# Nanobody design against a RovC-like DNA binding domain

The target was the T6SS transcription factor RovC-like DNA binding domain-containing protein from Mesorhizobium.

Target sequence: MEDRLLQPAVVDEVPWAESLTAYDNEHFRIYLRLIDACADNAGEEEMAQAILGIDPAQEPARARKAVRSHLARAHWLVTSGYKELFSLKKTKRRRLL

Starting nanobody, numbered sequentially along the chain: QVQLVESGGGSVQAGGSLRLSCAASGSFDLIVLVGWFRQAPGKEREGVAALYLSARLTYYADSVKGRFTVSLDNAKNTVYLQMNSLKPEDTALYYCAAATLSDDDDSDGGYDVYWGQGTQVTVSA

In silico complex, binder last:
Amino acid sequence: MEDRLLQPAVVDEVPWAESLTAYDNEHFRIYLRLIDACADNAGEEEMAQAILGIDPAQEPARARKAVRSHLARAHWLVTSGYKELFSLKKTKRRRLL
Amino acid sequence: QVQLVESGGGSVQAGGSLRLSCAASGSFDLIVLVGWFRQAPGKEREGVAALYLSARLTYYADSVKGRFTVSLDNAKNTVYLQMNSLKPEDTALYYCAAATLSDDDDSDGGYDVYWGQGTQVTVSA
């Protein structure tokens, strides 16, 4: 399912903290897509356009900065921040529908 | 919509090995991240290992690096924690947890978390 219209706004540089931020919670899917794309050897321009919605031809510096910033944060999430990700959500909810 | 069941715990002597299993049922294809956690009596729960399923990225706490290995069997929808060279300090109740992409995608964060009930590991000196 394509939810392009519901994708949260993307900043050029991810707010960085040693704990999960509100931005991180809202961009979880974007982080995972970036990790997967990187593992599949996607290029920065491809990731900027397909995942972040930034046109690398029109905004090349922004595209590069945003991809690198988000990818760095995404890797931190799956290697270090995952502990807090599980703690902050407490228990699963809602979906048992 | 995921249920996790841990198994494989038990008692072993120091230096021994155990393999824990985290069997998932339900919407397994939505699971993106599995974490192993443990809690010893009187202590806070701590992260032990994590696996990002699609890219097979792994993380281990410093206290278990080189001794524990996480792996995935897609055919059985099961994540394993192989624990070697066990120490009495590894004695704890071990839990697996899974983060899934939210089907509804209208709650906070766009992901859901599910926990197993835990399996006991006891390592005697």

All structures and binding effects described here were computed, and none was measured.

## CDR2 beside the target's I35 and V78

The first round tried L57→R in the binder's CDR2, where leucine grazed the target's I35 and V78. Predicted binding was weaker than that of the starting design. The variant could not be placed reliably on the target, so there were no contacts to interpret, and the swap was dropped.

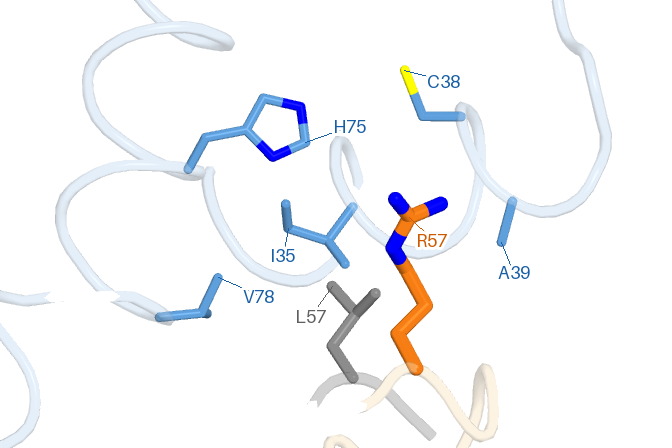
L57→R near the target's I35, C38, A39, H75 and V78, with the old side chain in gray, the new one in orange and target residues in blue. Throughout, dashed lines are the polar contacts of just the one model drawn; only those that persist from model to model count as bonds in the text.

Round 2 replaced the same leucine, lightly touching the target's I35 and V78, with lysine. In the L57→K variant, predicted recognition of the target was poorer, and the starting design remained the current lead. Lysine brushed only I35. A charged tip probably suited these nonpolar neighbors less well than leucine did.

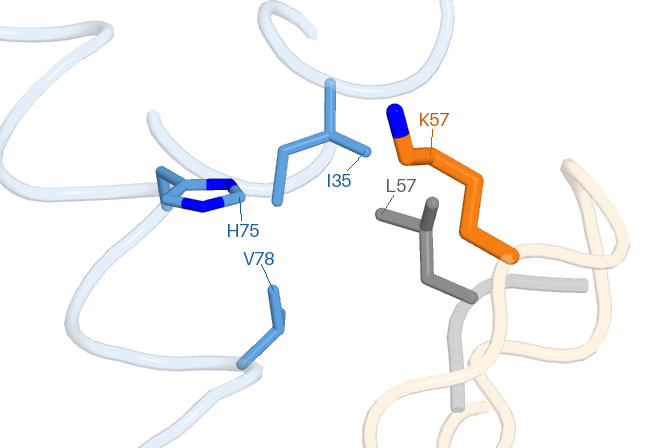
L57→K with the target's I35, H75 and V78.

## The target's Y82 and F86 and their surroundings

Round 3 made the swap G35→S in CDR1, where glycine had only slight contact with the target's F86. This was expected to improve binding, and the variant became the current lead. Serine packed against the target's Y82 and F86, and the binder's L33 also reached Y82. Glycine has no side chain, so adding a small one probably filled space beside the two rings.

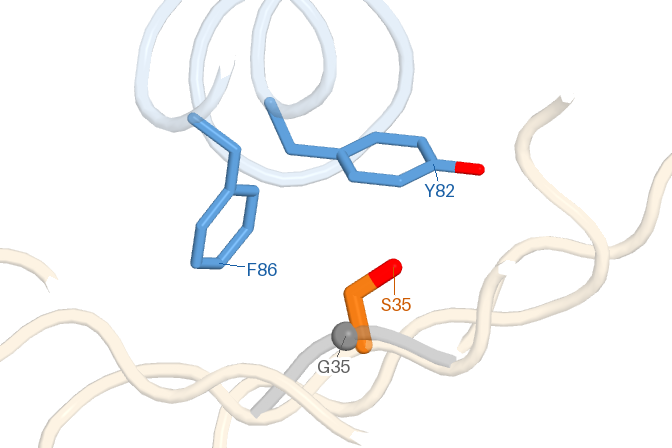
G35→S with the target's Y82 and F86.

Round 4 applied L57→R to the new lead, whose leucine still skimmed the target's I35 and V78. After the swap, the binder was predicted to hold the target far more loosely, so L57 stayed. Arginine packed against I35, but the binder shifted and its S35 lost the target's Y82. Closer contact at the edge apparently came at a cost to the central packing.

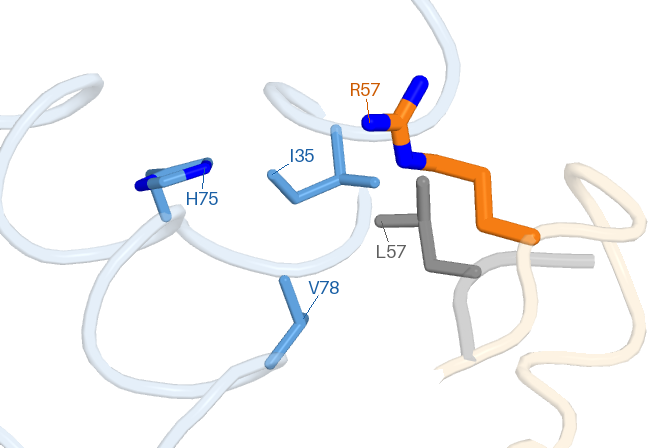
L57→R with the target's I35, H75 and V78.

Round 5 tried A99→L in CDR3, where alanine rested against the target's F86. The variant's modelled binding was stronger than that of the current lead, which it replaced. Leucine reached the target's F28 and L85 as well as F86, while the binder moved and its V32 lost F28. The larger hydrocarbon side chain likely filled a nonpolar space that alanine could not span.

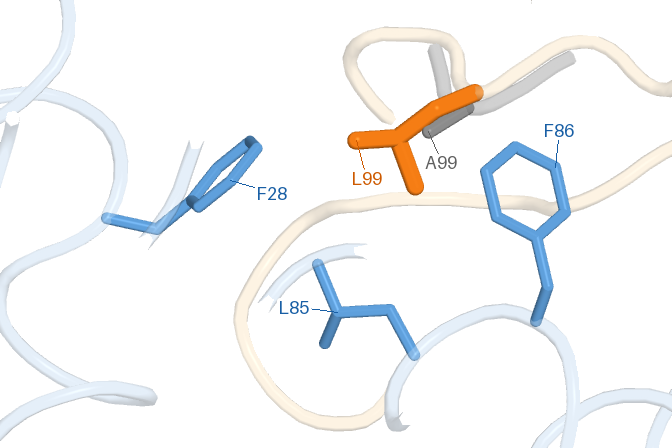
A99→L with the target's F28, L85 and F86.

## CDR3 near the target's N25 and R29

Round 6 combined L57→Q in CDR2 with G109→Y in CDR3. The leucine lay at the fringe of the target's I35, H75 and V78, and the glycine grazed its N25 and F28. Predicted recognition was far poorer, and neither swap was kept. Glutamine still brushed I35 and V78, and tyrosine packed against N25. These contacts did not explain so large a loss, and it could not be assigned to either swap alone.

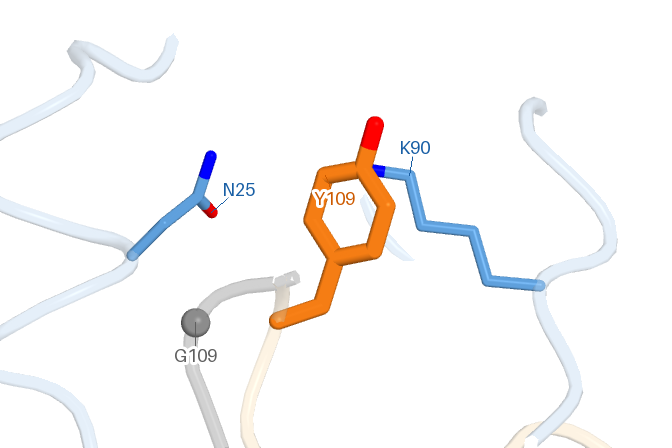
G109→Y with the target's N25 and K90.

Round 7 paired G109→D with G110→A. The first glycine lightly touched the target's N25 and F28, and the second its F28 and R29. Together the swaps were expected to improve binding, and both entered the current lead.

D109 only grazed the target's N25, while A110 made a backbone hydrogen bond to N25 and packed against N25 and F28. The binder settled into a new position: its F37 packed on the target's Y82, its V48 backbone hydrogen-bonded to Y82, and its Y59 met S80, although its L33 lost Y82. Replacing flexible glycines may also have steadied the loop, but neither swap was tested alone.

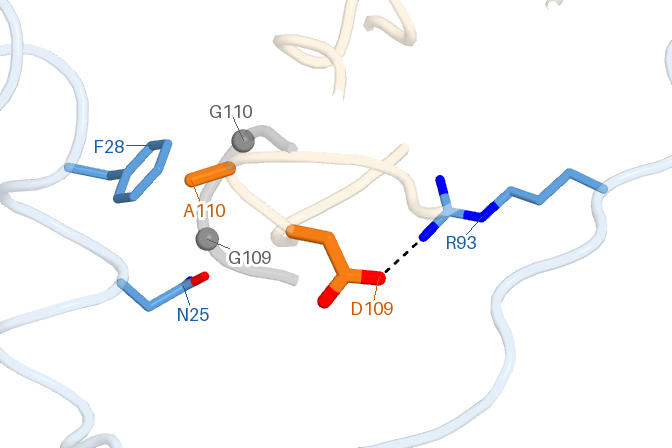
G109→D and G110→A with the target's N25, F28 and R93.

Round 8 tried L101→S, replacing a leucine that lay against the target's F28, R29 and L32. The binder was then predicted to hold on more loosely, and the lead was unchanged. Serine made no lasting contact. The binder shifted, gaining contacts through L33 and Y59 but losing those of F37 and V48 with the target's Y82. Serine was probably too short and polar to cover the surface that leucine had buried.

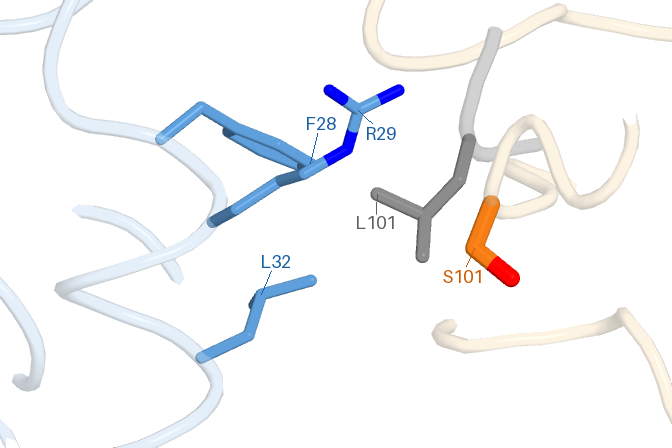
L101→S with the target's F28, R29 and L32.

## CDR2 around the target's D36

Round 9 tested Y52→F. The tyrosine packed against the target's L32, I35, D36 and V78 and hydrogen-bonded to D36. The variant's computed binding was far weaker than that of the current lead, so tyrosine stayed. Phenylalanine lay against the target's V78 and Y82 instead, and the backbone hydrogen bonds from the binder's V48 to Y82 and from its A110 to N25 disappeared. These side chains differ only by a hydroxyl, which suggested that the bond to D36 anchored the ring.

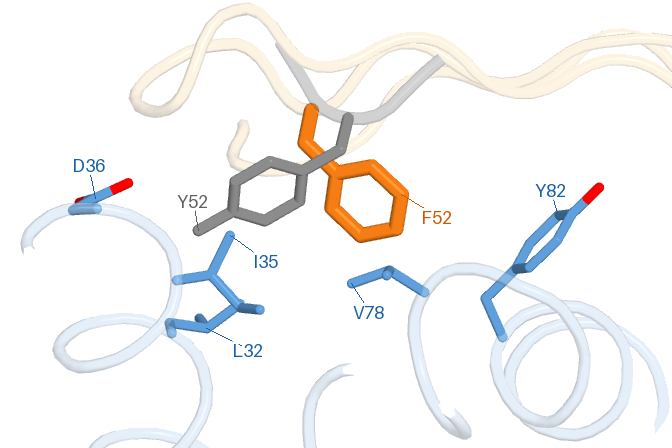
Y52→F with the target's L32, I35, D36, V78 and Y82.

Round 10 joined A55→S with L57→R. The alanine skimmed the target's I35, D36 and A39, and the leucine its I35, H75 and V78. Predicted recognition was far poorer, and both swaps were discarded. Serine kept the same light contacts, while arginine brushed the target's I35, C38 and A39. The binder shifted, and its S35, F37 and V48 all lost Y82. This resembled the effect of L57→R in round 4, though the serine's share remained unknown.

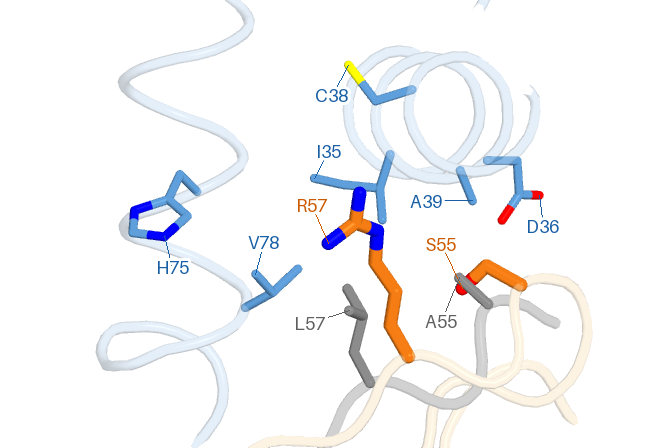
A55→S and L57→R with the target's I35, D36, C38, A39, H75 and V78.

## CDR1, CDR2 and CDR3 across the target's helices

Round 11 made the swap S102→E in CDR3, where the serine's backbone hydrogen-bonded to the target's R29. This was expected to weaken binding and was not carried forward. Glutamate only grazed the target's R29 and K92, forming no salt bridge. The backbone bond was lost, as were those from the binder's V48 to Y82 and from its D108 to N25. Nearby opposite charges apparently could not make up for the disturbed backbone contacts.

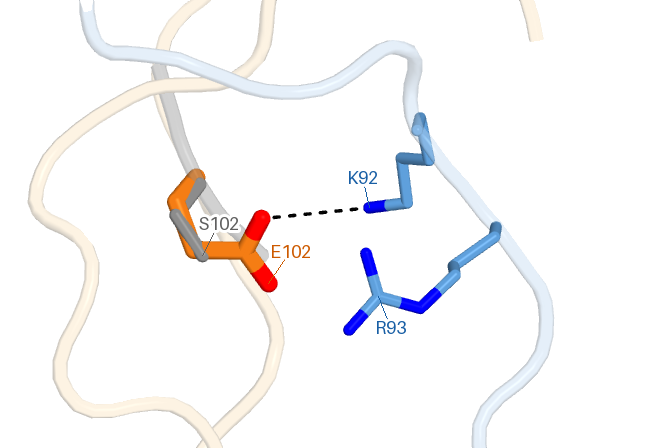
S102→E with the target's K92 and R93.

Round 12 tried V32→L in CDR1, where valine packed against the target's L32. Afterward, the binder was modelled as gripping more loosely than the current lead, so valine was retained. Leucine added contact with the target's F28, and the binder's L33 and Y59 found new partners. However, its F37 and V48 lost the target's Y82, and its Y59 lost S80. The extra bulk may have disturbed the fit across the interface.

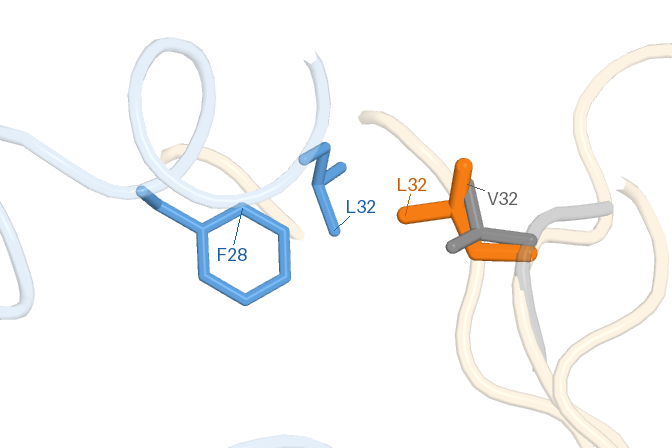
The binder's V32→L with the target's F28 and L32.

Round 13 tested L99→I, at the leucine spanning the target's F28, L85 and F86. Predicted binding was weaker, and the lead kept its leucine. Isoleucine held L85 and F86 but missed F28. The binder's D112 gained a salt bridge to the target's K92, while its F37 and V48 lost Y82. Alanine had also missed F28, so leucine's advantage probably lay in its reach, helped by branching farther from the backbone than isoleucine does.

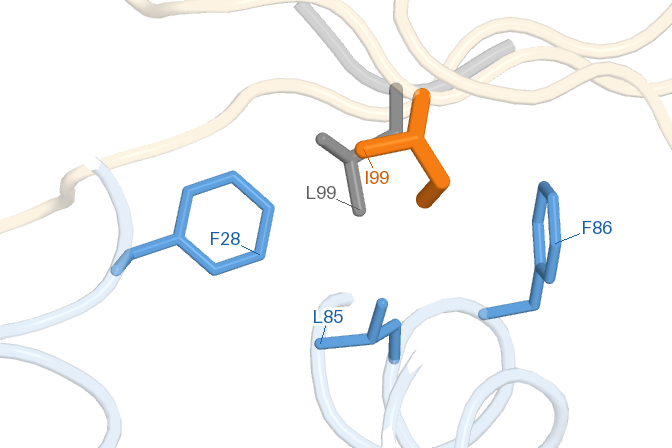
L99→I with the target's F28, L85 and F86.

Round 14 combined Y52→F with L53→I. The tyrosine lay against the target's L32, I35, D36 and V78 and hydrogen-bonded to D36, whereas the leucine had no consistent contact. Predicted recognition was poorer, and neither swap was adopted. Phenylalanine packed against the target's L32, V78 and Y82, and isoleucine stayed out of contact. The binder moved, and its A55 backbone bonded to D36, but its S35, F37 and V48 lost Y82. The missing hydroxyl was again a likely cause, though the contacts did not establish why the loss was smaller than in round 9.

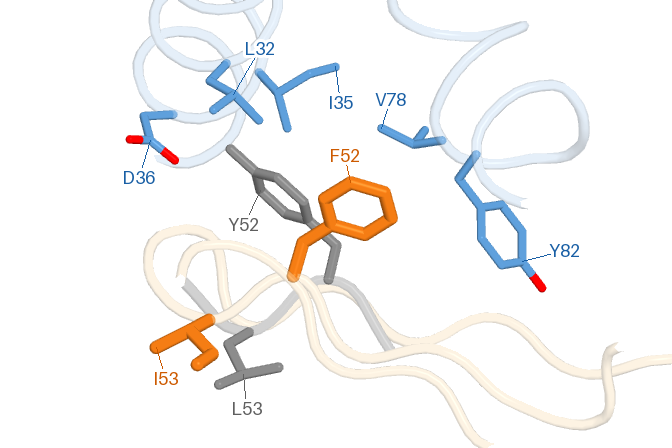
Y52→F and L53→I with the target's L32, I35, D36, V78 and Y82.

Round 15 tried L33→I in CDR1, where leucine rested on the target's F86. This was expected to leave binding about as it was, and the current lead stood. Isoleucine kept F86 and added the target's V78, while the binder's D112 lost a salt bridge to R93. Either branched side chain seemed able to supply the nonpolar contact.

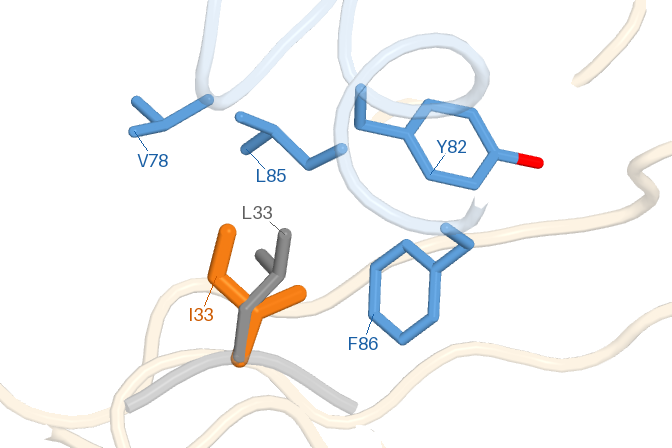
L33→I with the target's V78, Y82, L85 and F86.

Round 16 tested L101→I, at the leucine contacting the target's F28, R29 and L32. The binder was predicted to hold on about as tightly as the current lead, which was retained. Isoleucine kept R29 and L32 but lost F28, and the salt bridge from the binder's D112 to R93 again disappeared. Taken with the serine result, this suggested that nonpolar bulk mattered more here than exact shape.

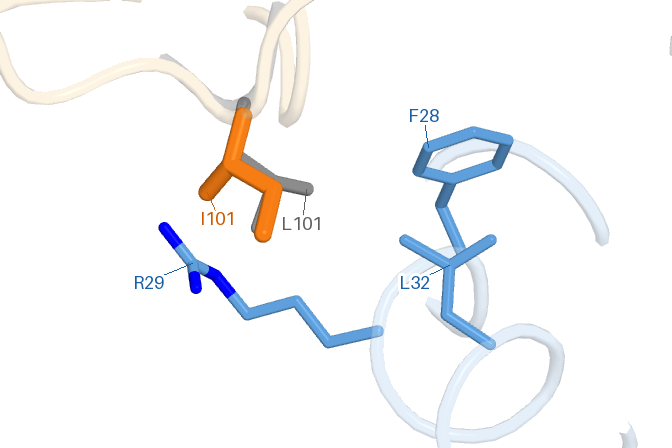
L101→I with the target's F28, R29 and L32.

## What this target wants from a binder

The best design came from round 7 and carried G35→S, A99→L, G109→D and G110→A. Its predicted binding was far stronger than that of the starting design, with moderate confidence in the modelled interface.

Final sequence: QVQLVESGGGSVQAGGSLRLSCAASGSFDLIVLVSWFRQAPGKEREGVAALYLSARLTYYADSVKGRFTVSLDNAKNTVYLQMNSLKPEDTALYYCAALTLSDDDDSDDAYDVYWGQGTQVTVSA

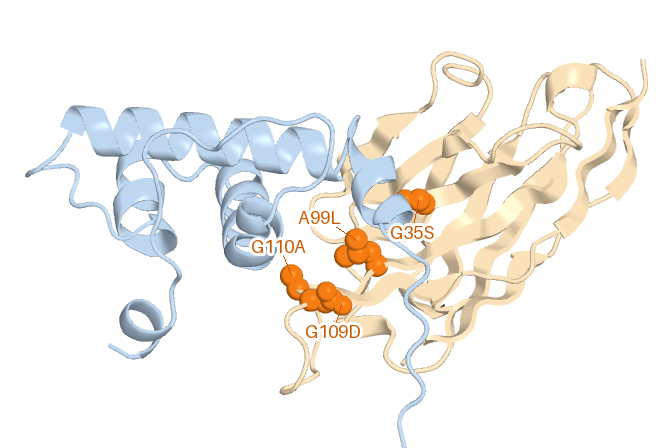
The whole final complex, with the target in pale blue, the binder in pale orange and side chains that differ from the start as orange spheres.

The predictions favored close packing over the target's F28, L32, Y82, L85 and F86. On the binder, that meant serine over glycine at 35, leucine at 99, valine over leucine at 32, and either leucine or isoleucine at 33 and 101. The binder's F37, A50, Y59, A97, Y111, V113 and W115 also covered this surface, though they were never varied.

Among polar contacts, the predictions favored tyrosine at binder position 52, bonded to the target's D36, and serine at 102, with its backbone bonded to R29. D109 and A110 were favored as a pair, with A110 bonded to the target's N25.

The predictions argued against a positive charge in place of the binder's L57, removal of the Y52 hydroxyl, serine at 101, glutamate at 102 and isoleucine at 99. They also gave little reason to trade the existing fit for one new contact: many variants with weaker predicted binding gained something locally while loosening the binder's hold on the target's Y82.